# Side Chain by Side Chain: A Minibinder for Ribosomal Protein bS6

The target is bacterial small ribosomal subunit protein bS6.

Target sequence: MNTYELTLLFPDGKDAKEKTRVVKMIEDFVKKHKGSLLKTESWGTKNLAYPIKKQVTAEYEHFVLSLESTDQPELERFLSLDEYLLRYLVVRV

Starting binder: SEEFRREVIEAILEFLGPGGKNYIDAEVIEAYEEAGDTPAQAAAKILKKYGEDFDEENLKLLEALIQ

Here is the predicted structure of the unmutated complex.
Amino acid sequence: MNTYELTLLFPDGKDAKEKTRVVKMIEDFVKKHKGSLLKTESWGTKNLAYPIKKQVTAEYEHFVLSLESTDQPELERFLSLDEYLLRYLVVRV
Amino acid sequence: SEEFRREVIEAILEFLGPGGKNYIDAEVIEAYEEAGDTPAQAAAKILKKYGEDFDEENLKLLEALIQ
Repeated sequence: MNTYELTLLFPDGKDAKEKTRVVKMIEDFVKKHKGSLLKTESWGTKNLAYPIKKQVTAEYEHFVLSLESTDQPELERFLSLDEYLLRYLVVRV
Repeated sequence: SEEFRREVIEAILEFLGPGGKNYIDAEVIEAYEEAGDTPAQAAAKILKKYGEDFDEENLKLLEALIQ
């Protein structure tokens, strides 16, 4: 079990149902792999230095989660394939 | 510190292009903090070292903010 910080960047106000879907996928993944979602925090909407898909602002969502190191790469695979999510970063703490 | 790490994460995500590495150990971030880098400097070094499909315009914007 390692602790990870997962930070996601979503299109600002574009499609709340898609944001909810991605968050639910993370919750379901963590439960399926016997991990824990320790903290969820919105970092709010922030300006982007450079437009991403014509977006000049984005929503930052921050998660602290517990997963086995062997499961973490699969979560990244799902995130990298998602078409709504703009960007993500995983930090192992 | 947690504050330094948050600022580095925000900077990386603001300037991260398509592709590149989307995983980092907190030890790397902590090493830049110990070396005296600002969060923007740490983010730029991380993006240069670990980003493979780096958006050159985004890097120039980040480097301008460091100065």

Every structure and binding outcome here is a computed prediction, with no measurement behind it.

## The first helix, its loop and the binder's strand

Q: Binder L16 touches target R87, binder Y23 lies against target Y4, Q72, V90 and R92, and binder E57 has no lasting contact. Good or bad for binding: L16P, Y23L and E57G?

A: Neither, by prediction, so the starting binder remains the current lead. P16 meets target Y50 instead, while L23 loses Q72 but keeps the other partners, suggesting that leucine can cover much of the ring's surface.

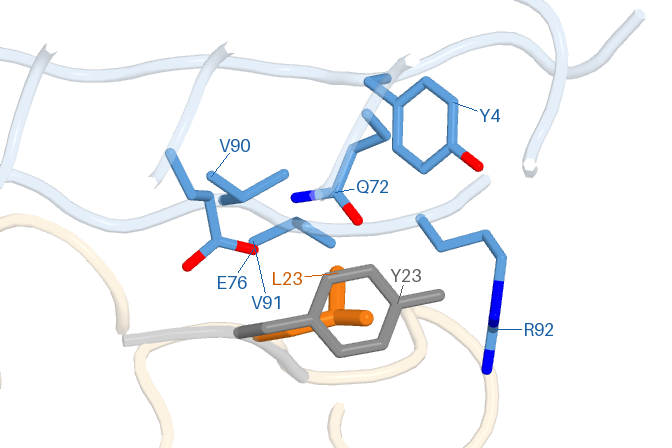
Y23L, with the old side chain gray, the new one orange, and target residues including Y4, Q72, V90 and R92 blue. Only one of the repeated predictions is pictured each time, with dashes for its possible hydrogen bonds; the discussion ignores those that don't recur across predictions.

Q: Binder R6 rests on target W43, binder L13 nestles among target T7, Y60 and R87 to L89, and binder N58 meets target Y50. Do R6W, L13W and N58H loosen the hold?

A: Yes, the predicted hold is far weaker. W13 reaches target L9 but loses the backbone hydrogen bond to R87. Tryptophan may be too bulky there, though any of the three could be responsible.

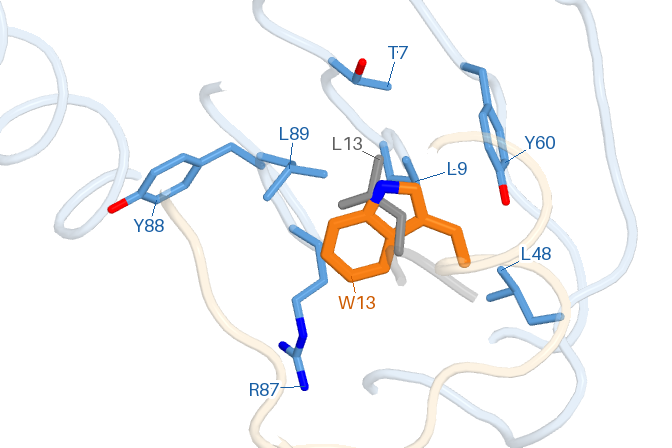
L13W among target T7, L9, Y60, R87 and L89.

Q: Binder I24 forms backbone hydrogen bonds with target V90 and R92 and touches V91. How would I24V fare against the current lead?

A: Likely on par. Valine keeps those contacts, probably because it too is branched, nonpolar and comfortable in a strand.

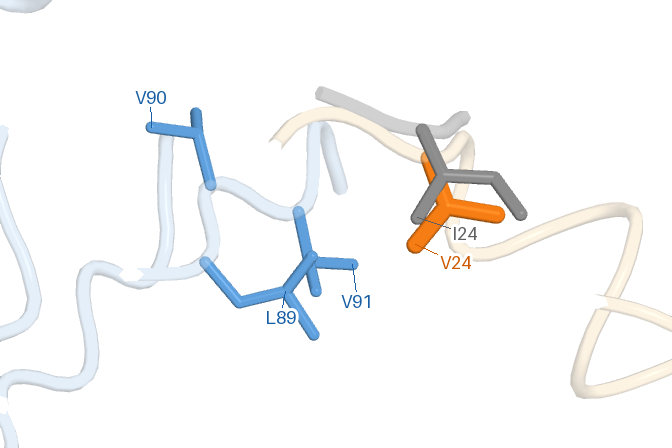
I24V beside target L89, V90 and V91.

Q: Binder L16 leans on target R87 and bonds to it through its backbone, while binder D55 grazes target Y50. Good or bad for binding: L16Q with D55F?

A: Good, the prediction says, and this becomes the current lead. Q16 keeps R87 and adds a backbone hydrogen bond to target Y50, while F55 has no regular partner. The added bond may help, but neither replacement is tested alone.

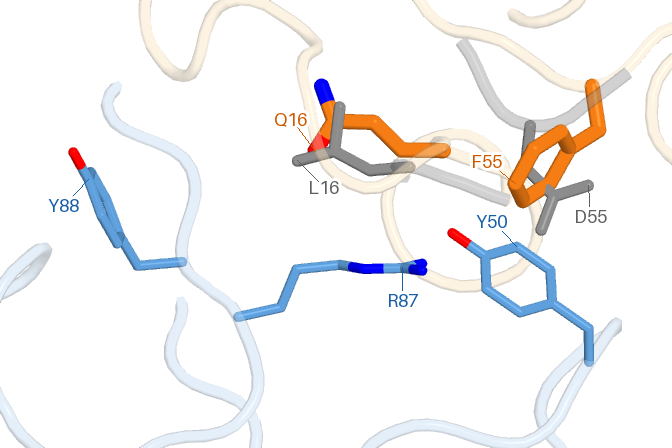
L16Q and D55F with target Y50, R87 and Y88.

Q: Binder R5 forms a salt bridge with target E5, binder I9 sits against target T7, W43, L89 and V91, and binder Q16 bonds to target Y50 and R87. Do R5K, I9A and Q16F reduce the hold?

A: Yes, predicted binding falls sharply, and the binder cannot be placed reliably. Alanine plausibly leaves a nonpolar patch uncovered, although the other replacements may contribute.

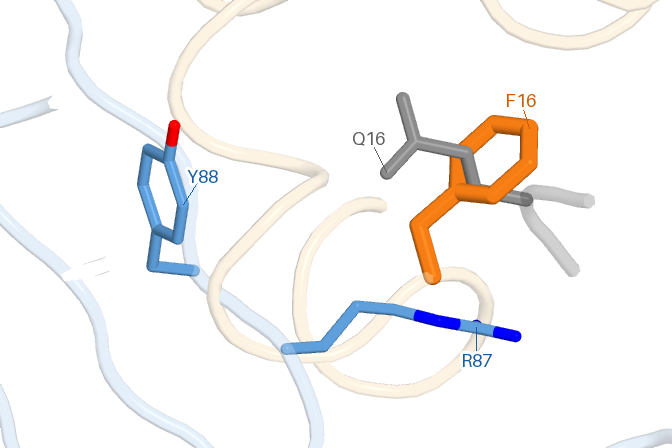
Q16F near target R87 and Y88, with the variant laid onto the earlier design's pose.

Q: Binder I24 pairs with the target's strand and covers target V91. Were the binder to carry I24N, how would it compare?

A: Likely worse than the current lead. N24 keeps the backbone bond with target R92 but loses both V90 and V91. Since valine is tolerated, a branched nonpolar side chain seems to support the pairing.

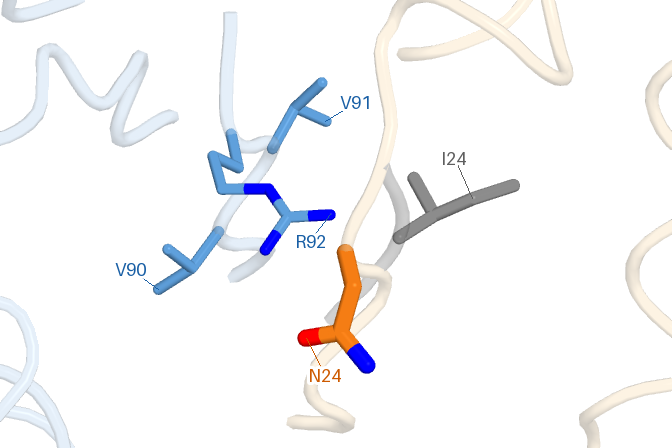
I24N beside target V90, V91 and R92.

## The rim of the interface

Q: Binder L61, in the fourth helix, only brushes target A49. Good or bad for binding: L61R?

A: Neither, as modelled, so it is set aside. R61 touches target A49 and hydrogen bonds to its backbone, but a bond at the rim may merely replace one with water.

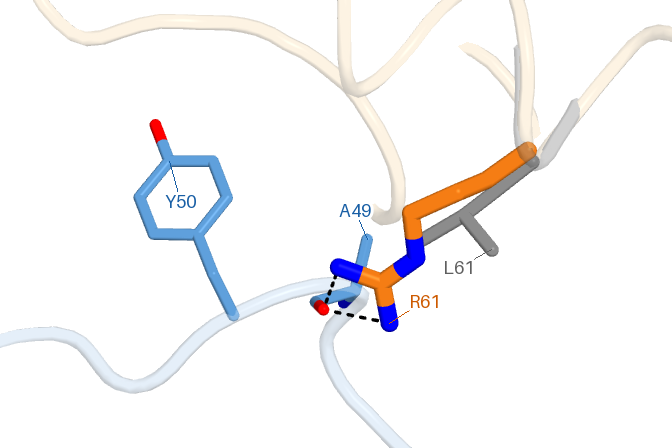
L61R near target A49 and Y50.

Q: Binder K21, in the loop before the strand, has no consistent target partner. Does K21P weaken the hold?

A: No, the predicted hold becomes firmer, and K21P joins the current lead. P21 only skims target L89, but binder Q16 gains a hydrogen bond to the backbone of target Y88. Proline restricts backbone motion and may steady the loop in a useful shape.

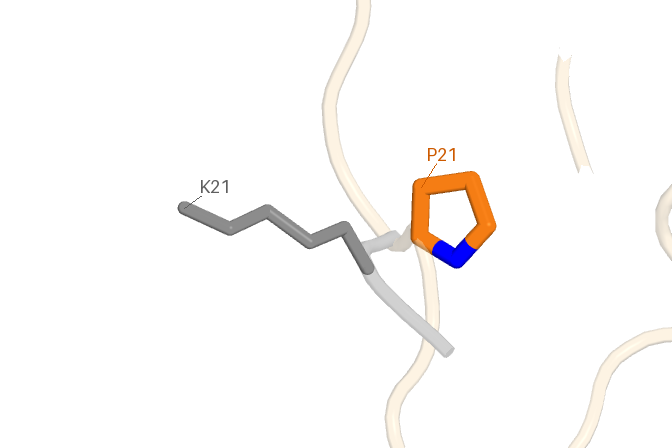
K21P, with no target residue close enough to be drawn.

## The first helix against the target's sheet

Q: Binder L13 sits among target T7, Y60 and R87 to L89, binder Y23 covers target Y4, Q72, V90 and R92, and binder I29 grazes target V91. How would L13Y, Y23I and I29D fare?

A: Likely far worse than the current lead, with no dependable bound arrangement. A large ring at position 13 again accompanies a steep drop, but putting a charge at nonpolar position 29 could also be costly.

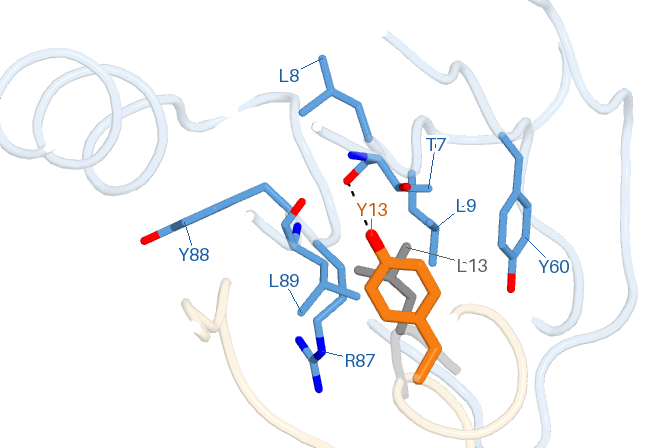
L13Y among target T7, L9, Y60, R87 and L89.

Q: Binder R6 and E10 both touch target W43, with E10 also meeting Y60 and forming a salt bridge with K46. Binder F15 lies on target A49 and Y50. Good or bad for binding: R6V, E10L and F15I?

A: Neither, in the prediction. V6 retains target W43, L10 lies against W43, K46 and Y60, and the I15 backbone bonds to Y50. Nonpolar contact may offset the lost salt bridge.

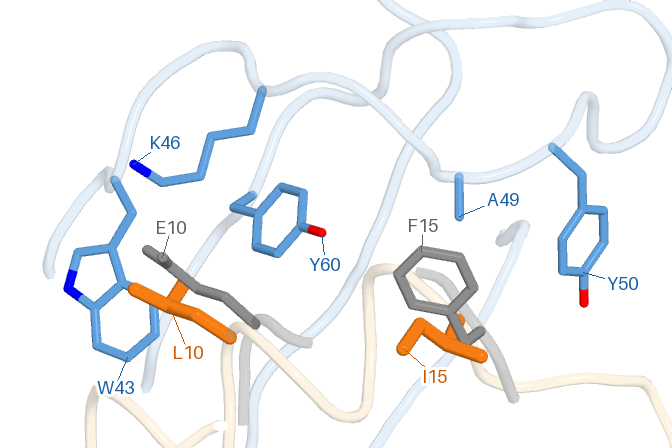
E10L and F15I with target W43, K46, A49, Y50 and Y60.

Q: Binder I9 covers target T7, W43, L89 and V91, while binder Q16 bonds to target R87 and Y88. Do I9N and Q16E reduce the hold?

A: Yes, the computed hold is reduced. N9 hydrogen bonds to target T7 but gives up L89 and V91. E16 gains a salt bridge with target R87 and loses Y88. The new polar contacts apparently do not repay the losses.

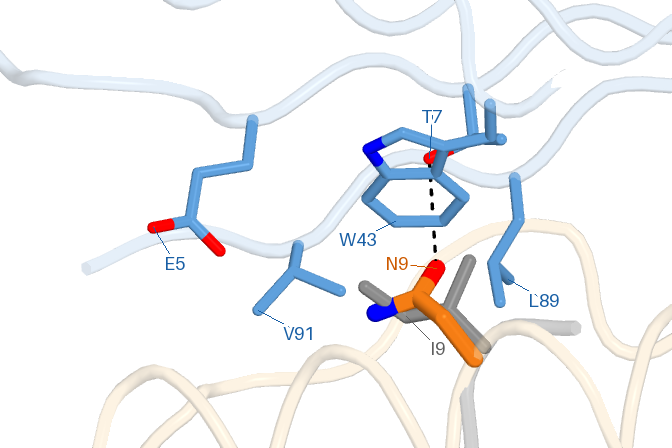
I9N among target T7, W43, L89 and V91.

## Behind the interface and beside target Y50

Q: Binder G51 sits in a loop without a lasting target contact. Were the binder to carry G51A, how would it fare?

A: Likely better, and it becomes the current lead. A51 has no stable partner either. Contacts shift elsewhere, including a new salt bridge from binder R6 to target E41, but do not clearly explain the gain. Alanine may stiffen the loop.

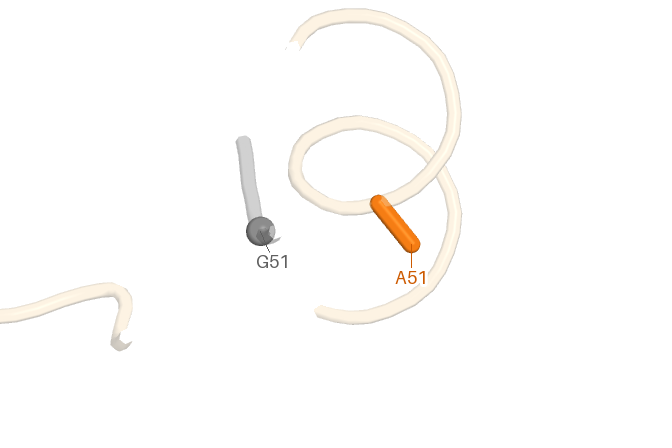
G51A, with no target residue near enough to show.

Q: Binder A44, F54 and L61 all lack persistent target contacts in the current lead. Good or bad for binding: A44L, F54P and L61R?

A: Good, by prediction, and all three are carried forward. Only R61 reaches the target, resting against Y50. Because L61R alone makes little difference in an earlier step, the others may help by shaping the binder, though this step cannot separate them.

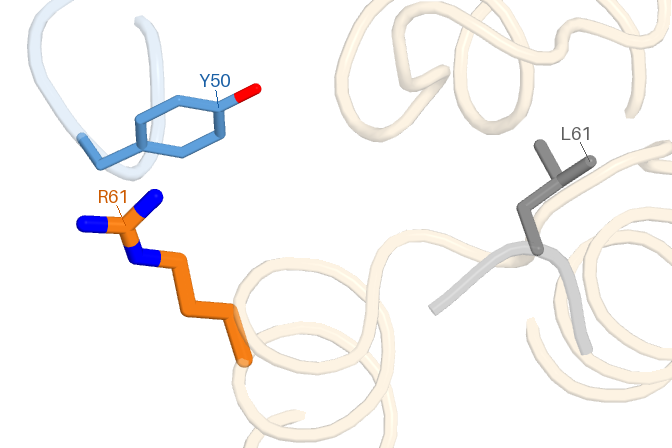
L61R beside target Y50, with the old binder laid onto the new pose.

## Hydrogen bonds to the target's backbone

Q: Binder R6 lies against target W43 and hydrogen bonds to its backbone. Does R6Y loosen the hold?

A: Yes, the hold is expected to weaken. Y6 touches target E5, W43 and H62 and bonds to H62, but the W43 bond disappears and binder E10 loses target W43 and Y60. The rigid ring may nudge the helix out of place.

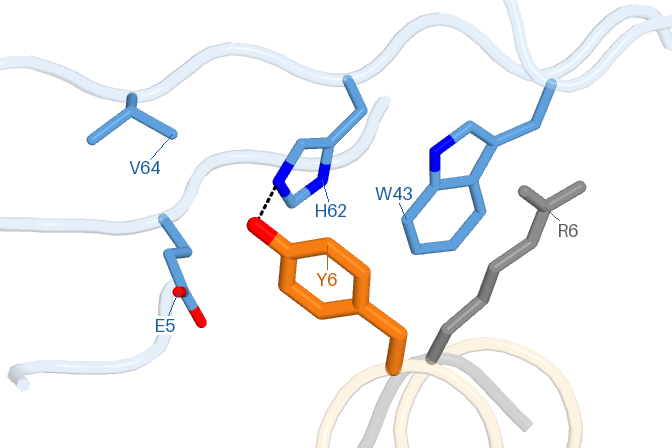
R6Y near target E5, W43, H62 and V64.

Q: Binder Q16 bonds to target R87 through its backbone and to the backbone of target Y88 through its side chain. How would Q16E alone fare?

A: Likely worse than the current lead. E16 keeps target R87 but again loses Y88. Glutamine can donate a hydrogen bond to a backbone carbonyl and charged glutamate cannot, which probably matters here.

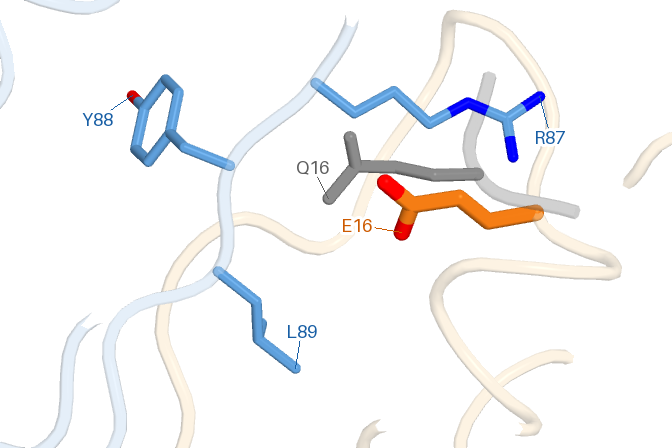
Q16E beside target R87, Y88 and L89.

Q: Binder A26 shares a backbone hydrogen bond with target R92 and touches V93. Good or bad for binding: A26Q?

A: Neither, as computed, so alanine stays. Q26 preserves both contacts, presumably because the bond depends on the backbone and there is room for a longer side chain.

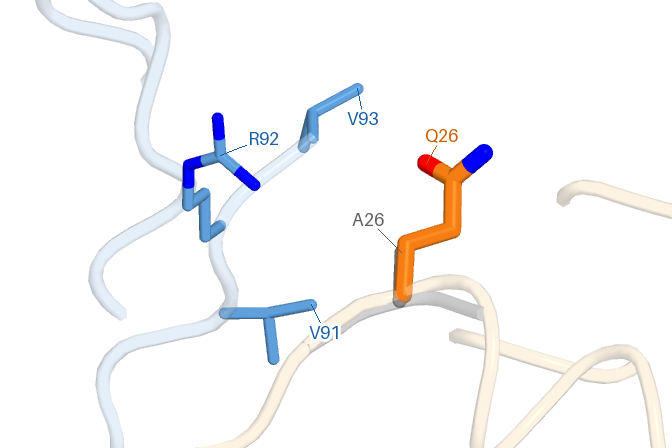
A26Q beside target V91, R92 and V93.

## The whole interface

The best design in the series carries L16Q, K21P, A44L, G51A, F54P, D55F and L61R, and is predicted to bind far better than the start.

Final binder: SEEFRREVIEAILEFQGPGGPNYIDAEVIEAYEEAGDTPAQAALKILKKYAEDPFEENLKRLEALIQ

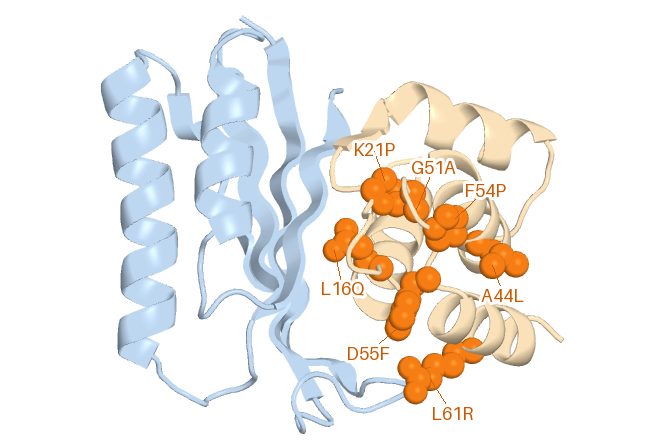
The final complex, with the target pale blue, the binder pale orange and side chains that differ from the start as orange spheres.

The predictions favor a helix that lays medium-sized nonpolar side chains, binder I9 and L13, across the target's sheet around T7 and L89. Alongside, they favor a short strand paired with target V90 and R92, with isoleucine or valine at binder position 24.

Around that core, they favor arginine over tyrosine at binder position 6, by target W43, and glutamine over glutamate at 16, by target R87 and Y88. Proline at 21 and alanine at 51 help with little or no direct contact, perhaps by steadying the binder's loops. Binder positions 10, 15, 23 and 26 appear more forgiving.

The clearest replacements to avoid are I24N, R6Y and Q16E, each predicted to weaken binding on its own. Large aromatic rings at binder position 13 and small or polar residues at 9 also look unfavorable, although that evidence comes only from combined replacements.